# A nanobody against a Ligilactobacillus agilis transcriptional regulator

The target, a transcriptional regulator or one domain of it: MDAKKTAKNVRDYFNKQYDKDCMLAGTTLKAVRLNGMPATRSYENHNEVAFINAAEAEQRLEWLRQALDLIEDNFKNDDTDYVKLIELAYVQKLRQVDLAQSWGVTRRKLYDLLLSACIILAGAMKQVSGNRINWIA

The starting binder, a nanobody of 119 residues: QVQLVESGGGLVQAGGTLKLSCAASGSISGIDIMAWYRQAPGKQRELVASIFRGVFTDYADSVKGRFTISKDNAENTLYLRMNSLKPEDTAVYYCKAERVRADRDVDYWGQGTQVTVSS

This is the structural model for those sequences.
Amino acid sequence: MDAKKTAKNVRDYFNKQYDKDCMLAGTTLKAVRLNGMPATRSYENHNEVAFINAAEAEQRLEWLRQALDLIEDNFKNDDTDYVKLIELAYVQKLRQVDLAQSWGVTRRKLYDLLLSACIILAGAMKQVSGNRINWIA
Amino acid sequence: QVQLVESGGGLVQAGGTLKLSCAASGSISGIDIMAWYRQAPGKQRELVASIFRGVFTDYADSVKGRFTISKDNAENTLYLRMNSLKPEDTAVYYCKAERVRADRDVDYWGQGTQVTVSS
């Protein structure tokens, strides 16, 4: 596995696509984790391309919810809360300097933890999506 | 230092089964990825299967459905169960251990075990 390339693929999703998916789906990952995916949008949305794009965005957010649940279940006894780390770093986009300080780790240690978190998330996404999302390089 | 010792290779008839083992010892704390690679004569070493933290698996297309990777975390032993073996699976099989780091210099290899599949 190329860990740096895998992590880049994960970061590219959150930097380039995640906000679009939230906008198209009308929700956030946090809300989906708390309340589930919102009800189907109104039949008044007659634009076929916009409807297909919204459905694809909803599917990616649902897979992401399932992936985070899978990580939580499999790593609940780990010293690192990988789900929280992913949320702070890639969803809330805290600066790495601030995140390292708040977690009481060096920037080098934080970078190693973020690499691990990206690899874990890529593995979980591949599994829950049935290989439809494969960030592993 | 991490030491990896493979075992379980040998000669088997086509359609047969083997189970490879890789015992890890030494400074094994912080190993994130374990994998099986193979190298046939005159070919490049190729990934067969990997497992991340004993949980998330990945397989080469050529072995999907026939091979199963697993890890016993208590024994720090990596396994490869190989079913429905074919002559093209003939190779030296290597165990690899990786730490997820910014630098790629934290890889460890075993010496390999020969698997020979005859028709």

The site is mostly helical. The nanobody's CDR2 loop covers a largely nonpolar patch that includes the target's Leu70, Phe75, Ile120, Gly123 and Ala124. CDR3 reaches the target's Ala3, Lys4, Arg108 and Leu115, while CDR1 touches its Met1. Residues are numbered sequentially along each chain, not by an antibody scheme.

All structures and outcomes here are model predictions, untested by experiment. Each candidate is compared with its parent, the best design up to that point, and every mutation is in the binder.

## CDR2 and its neighboring loops

The first candidate has glycine in place of Arg53 in CDR2 and threonine in place of Arg101 in CDR3, and is predicted to bind better. Arg53 packs against the target's Phe75, forms a salt bridge with Asp78 and hydrogen-bonds to Tyr82, whereas glycine only grazes Phe75. Position 101 makes little contact either way. Elsewhere, the binder's Asp32 gains a hydrogen bond to Ser116, Ile33 reaches Ile119, and Phe52 trades Ile120 for Ile136. Shedding a long side chain may let the loops settle differently, although neither mutation can be credited alone. Both are carried forward.

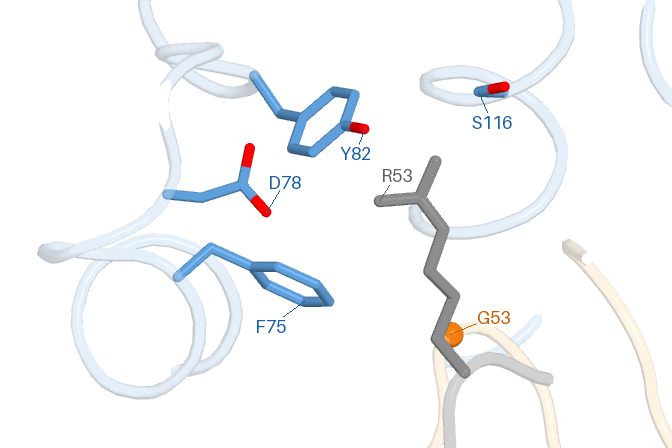
Glycine in place of Arg53 beside the target's Phe75, Asp78, Tyr82 and Ser116, with the old side chain gray, the new one orange and target residues blue. Dashes in these pictures mark polar contacts in a single prediction; only those that persist from model to model count as bonds in the text.

With glutamate in place of Asp32 and glutamine in place of Asp58, the predicted complex weakens greatly. No reliable pose emerges. In the parent, Asp32 hydrogen-bonds to the target's Ser116 and Asp58 pairs with its Lys126. Glutamate may overreach the first partner, and neutral glutamine cannot form a salt bridge with the second.

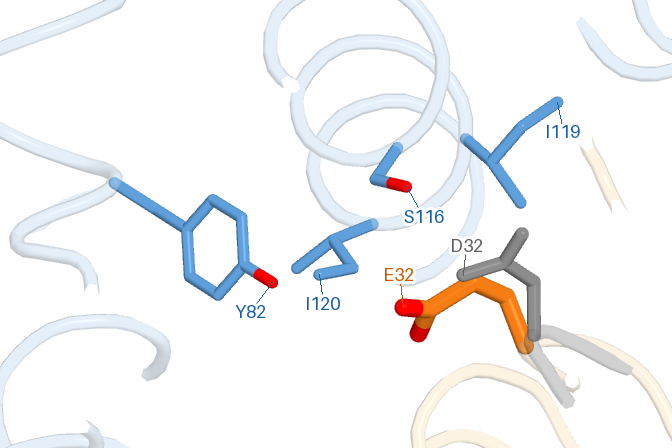
Glutamate in place of Asp32, near the target's Tyr82, Ser116, Ile119 and Ile120.

Next comes glutamate in place of Gly53 with asparagine in place of Asp105, a pairing that severely impairs predicted binding. The model cannot place it with confidence. The original residues only brush the target, Gly53 at Phe75 and Asp105 at Met1 and Ala3, so lost contacts explain little. Glutamate might crowd the site or repel the target's Asp78.

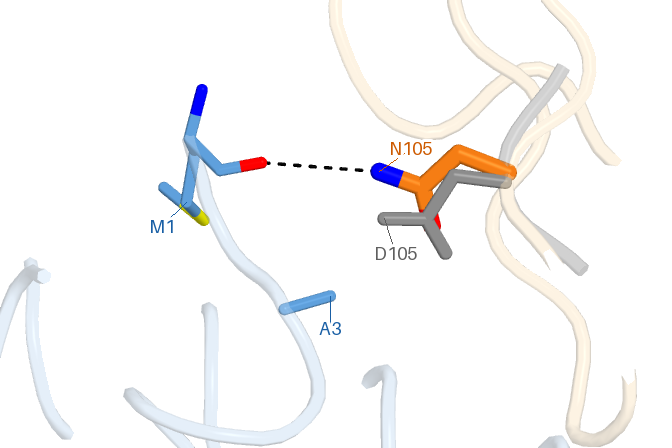
Asparagine in place of Asp105, near the target's Met1 and Ala3.

In silico, valine in place of Phe56 with leucine in place of Asp105 should lower affinity sharply. Here too the pose is uncertain. The parent's Phe56 lies across the target's Leu70, Ile71, Ile120, Gly123 and Ala124. Small helix residues such as glycine and alanine leave room for a flat ring, and valine is probably too short to cover that surface. The leucine may contribute as well.

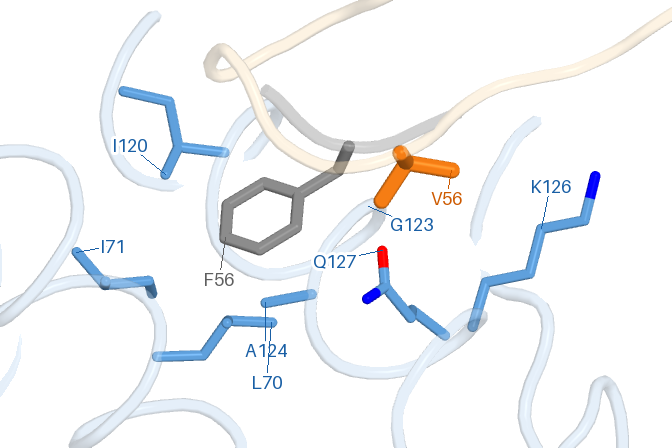
Valine in place of Phe56, with the target's Leu70, Ile71, Ile120, Gly123, Ala124, Lys126 and Gln127.

## Positions 52 and 53, facing the target's helices

Given isoleucine in place of Phe52, the candidate is predicted to outperform its parent by a wide margin. Phenylalanine touches the target's Met1, Gly123 and Ile136, while isoleucine keeps Met1 and takes up Ile119 and Ile120. The branched side chain seems to fit better against these two aliphatic residues. This single mutation prevails even though the binder's Phe56 loses Ile120 and Asp58 packs less against Lys126. The candidate becomes the parent.

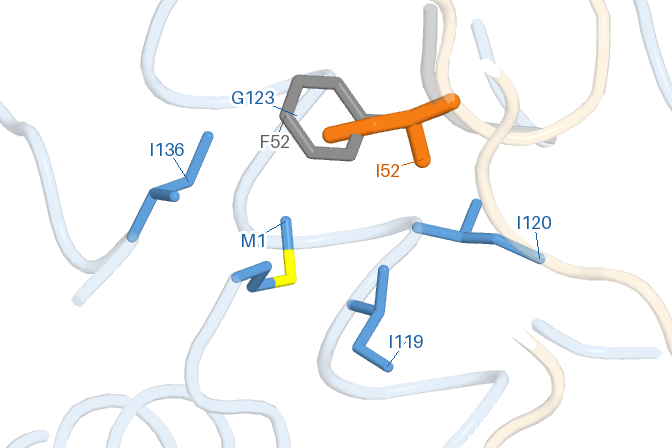
Isoleucine in place of Phe52, among the target's Met1, Ile119, Ile120, Gly123 and Ile136.

Asparagine in place of Gly53 makes the nanobody a poorer binder in the model. It packs on the target's Phe75, which glycine scarcely reaches, and the binder's Phe56 regains Ile120, but Asp32 loses its packing on Ser116. Added contact is therefore no guarantee of improvement. The loop may need glycine's small size or backbone freedom.

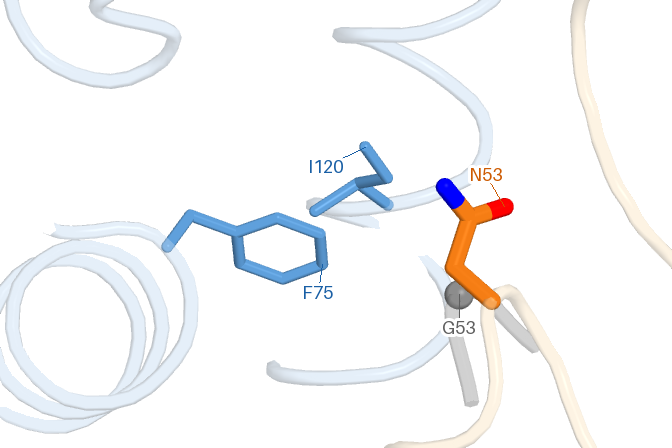
Asparagine in place of Gly53, beside the target's Phe75 and Ile120.

With isoleucine in place of Gly53 and arginine in place of Asp105, the computed complex becomes much weaker. The parent's Asp105 sits near the target's Asp2, so reversing its charge might seem helpful, yet no dependable pose results. Bulk at position 53 is a plausible cause, though the two effects cannot be separated.

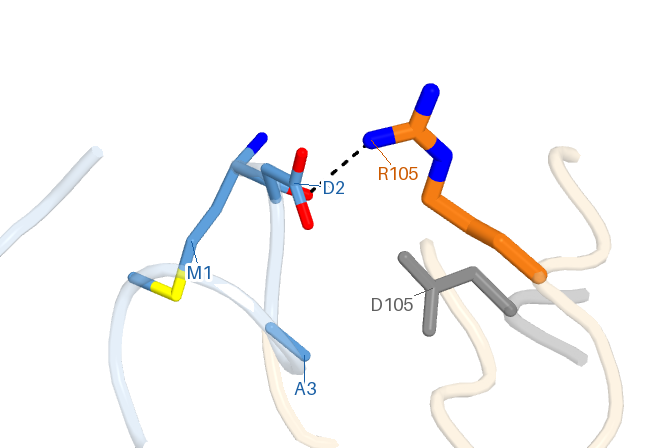
Arginine in place of Asp105, near the target's Met1, Asp2 and Ala3.

## CDR3 and the target's N terminus

Glutamate in place of Val100, together with serine in place of Asp103, impairs predicted binding. Glutamate retains valine's contacts with the target's Ala3, Leu115 and Ile119, but brings a charge into nonpolar surroundings. Serine holds no steady contact, giving up aspartate's salt bridge to the target's Arg108 and a backbone hydrogen bond with Lys4. Either change could account for the loss.

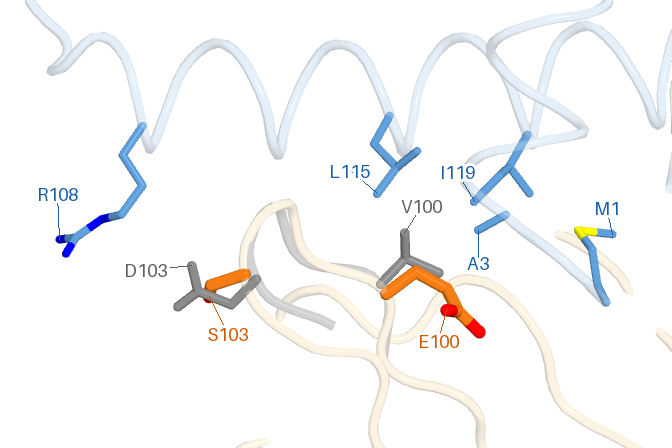
Glutamate in place of Val100 and serine in place of Asp103, with the target's Met1, Ala3, Arg108, Leu115 and Ile119.

By computation, lysine in place of Gly53 with tyrosine in place of Glu98 should reduce affinity greatly. Tyrosine preserves the hydrogen bond to the backbone of the target's Met1 and adds packing on Ala3, while lysine reaches Phe75 and Ile120. As with asparagine at 53, however, the binder's Asp32 stops packing on Ser116. Filling position 53 may disturb CDR1, though the contacts hardly explain so large a drop.

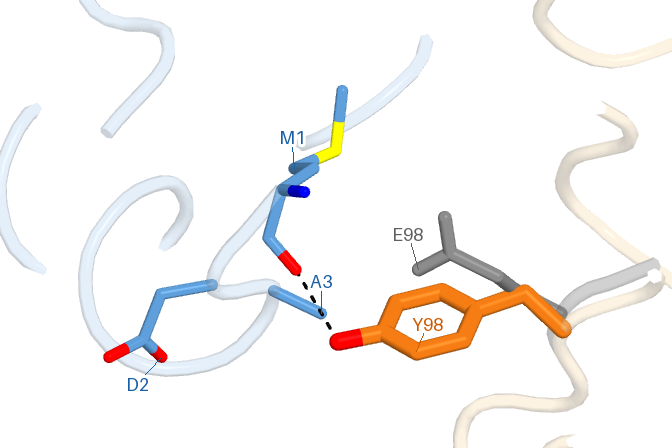
Tyrosine in place of Glu98, near the target's Met1, Asp2 and Ala3.

If threonine goes in place of Ile28 and phenylalanine in place of Val100, the candidate is expected to surpass the parent. Position 28, in CDR1, has no steady contact in either form. Phenylalanine keeps the target's Ala3 and Ile119 and exchanges Leu115 for Met1. The binder's Asp32 shifts its packing from Ser116 to Ile119, Ile52 loses Met1, and Asp103 loses its backbone bond with Lys4. A larger nonpolar group at 100 plausibly suits this patch, but its effect is not isolated. Both mutations pass into the new parent.

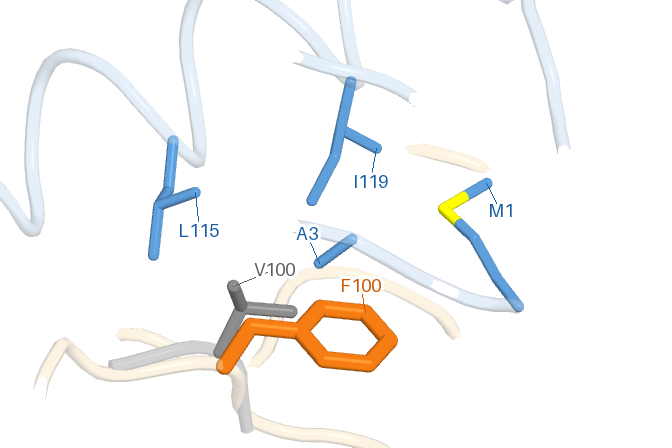
Phenylalanine in place of Val100, with the target's Met1, Ala3, Leu115 and Ile119.

## Position 56 and the surface around the target's Gly123

Serine in place of Gly53 and tryptophan in place of Phe56 make predicted binding far worse. Serine packs on the target's Phe75 and Ile120. Tryptophan keeps Leu70, Gly123, Ala124 and Gln127 and hydrogen-bonds to the backbone of Ile120, but loses Ile71. Meanwhile the binder's Ile33 leaves Ile119 and Ile52 leaves Ile120, suggesting that the extra bulk displaces useful packing nearby.

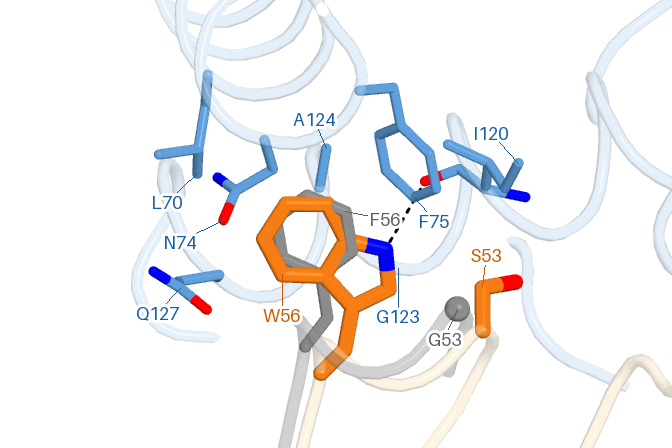
Tryptophan in place of Phe56 and serine in place of Gly53, with the target's Leu70, Asn74, Phe75, Ile120, Gly123, Ala124 and Gln127.

With aspartate in place of Phe56 and valine in place of Asp103, the modelled complex weakens drastically. No trustworthy pose is found. Aspartate offers a charge where the ring covered a mostly nonpolar surface, and valine cannot pair with the target's Arg108, so two anchors are probably lost together.

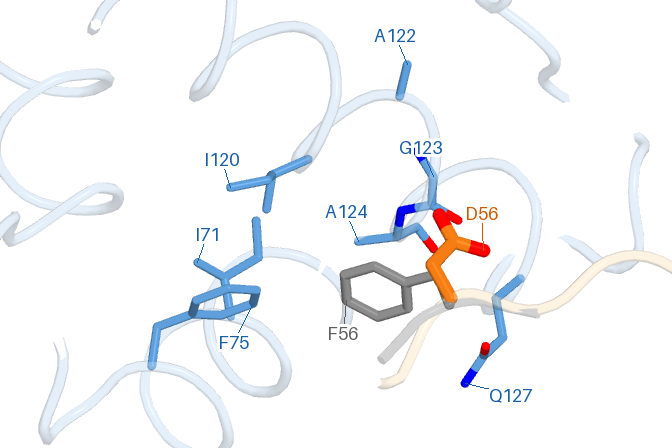
Aspartate in place of Phe56, laid onto the parent's pose, with the target's Ile71, Phe75, Ile120, Ala122, Gly123, Ala124 and Gln127.

Leucine in place of Phe56, combined with glycine in place of Ala102, strongly impairs predicted binding. The pose shifts. Leucine touches the target's Gly123, Lys126 and Gln127 but abandons Leu70, Ile71 and Ala124. Glycine keeps a backbone hydrogen bond with the target's Asp112 and adds one with Lys4, yet loses alanine's packing on Tyr111. The binder's Val55 gains Leu70 and Gly123 and Ile52 gains Met1, but Ile33 and Ile52 both leave Ile119, and Ile52 also leaves Ile120. Nonpolar character alone appears insufficient at 56, although the glycine may share responsibility.

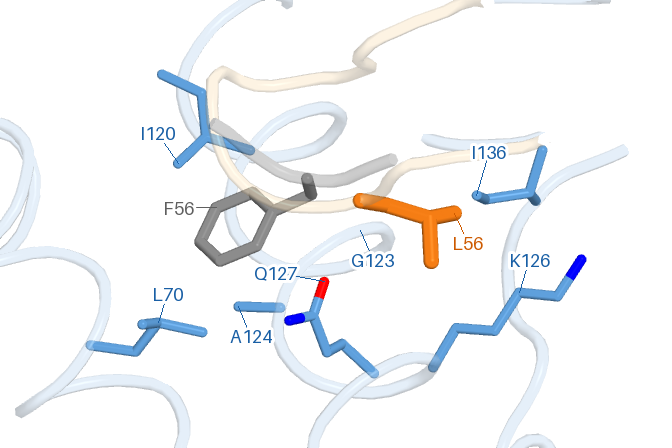
Leucine in place of Phe56, with the target's Leu70, Ile120, Gly123, Ala124, Lys126, Gln127 and Ile136.

## Packing around the target's Ile119 and Ile120

In silico, asparagine in place of Ile33 with valine in place of Ile52 should lower affinity. Asparagine keeps the target's Met1 but loses Ile119, and valine, one carbon shorter than isoleucine, keeps Ile119 but loses Ile120. The binder's Asp32 also leaves Ile119. Thinner coverage of these two target isoleucines is the likely cost.

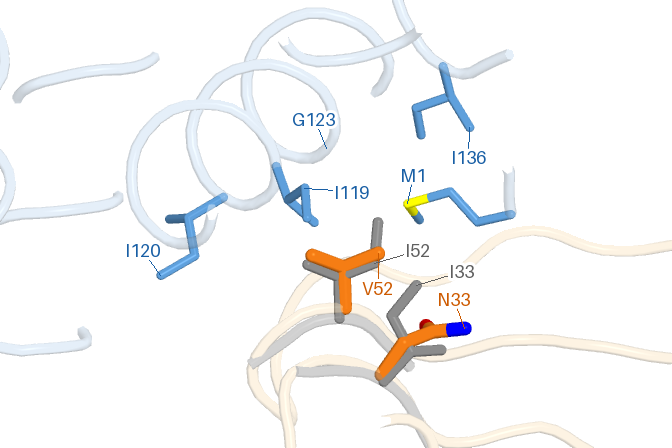
Valine in place of Ile52 and asparagine in place of Ile33, with the target's Met1, Ile119, Ile120, Gly123 and Ile136.

If isoleucine goes in place of Thr57 and tyrosine in place of Asp105, the parent is predicted to remain much the better binder. Position 57 only skims the target's Gln127 either way, and tyrosine packs on Lys4 where aspartate brushed Met1. The losses lie elsewhere: the binder's Asp32 leaves Ile119, Ile52 leaves Ile120 and Phe56 leaves Gln127. Changes at the rim may thus unsettle the center.

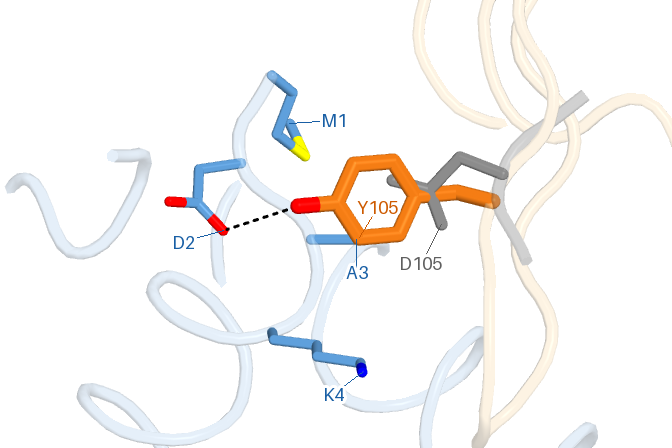
Tyrosine in place of Asp105, near the target's Met1, Asp2, Ala3 and Lys4.

## What the target asks of a binder

The best design overall carries Thr28, Ile52, Gly53, Phe100 and Thr101. Its interface is modelled with confidence, and it is predicted to bind far better than the starting nanobody.

Its sequence: QVQLVESGGGLVQAGGTLKLSCAASGSTSGIDIMAWYRQAPGKQRELVASIIGGVFTDYADSVKGRFTISKDNAENTLYLRMNSLKPEDTAVYYCKAERFTADRDVDYWGQGTQVTVSS

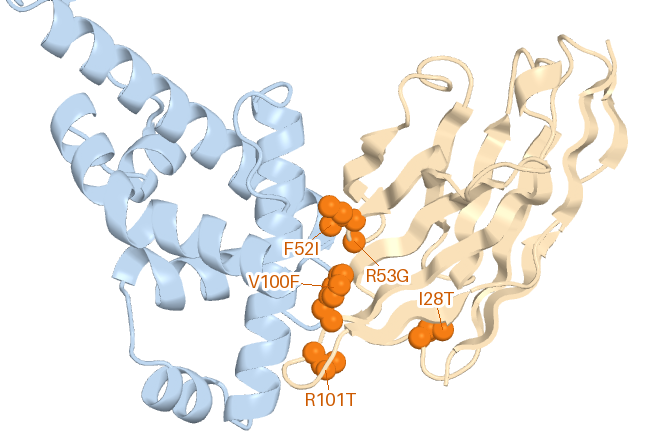
The whole final complex, with the target pale blue, the binder pale orange and the side chains that differ from the start as orange spheres.

The predictions favor a closely fitted nonpolar center. The binder's Ile33, Ile52 and Phe100 gather around the target's Ile119, and isoleucine at 52 has the clearest individual support. Phe56 covers the target's Leu70, Ile71, Gly123, Ala124 and Gln127, while Val55 rests on Asn74 and Phe75, and Ala102 on Tyr111. Around this center, the models favor keeping the binder's Asp32, Asp58 and Asp103, which pair with the target's Ser116, Lys126 and Arg108 respectively.

They disfavor every side chain tried in place of Gly53, shorter or polar residues at the center, and smaller, larger or charged replacements for Phe56. Every candidate altering the binder's Asp105 also fares much worse, despite that residue's slight contact. Most of these mutations come in pairs, so the individual cautions remain inferences. Overall, the predictions favor preserving the fit around the target's Ile119 and Ile120 over adding contacts at the edge.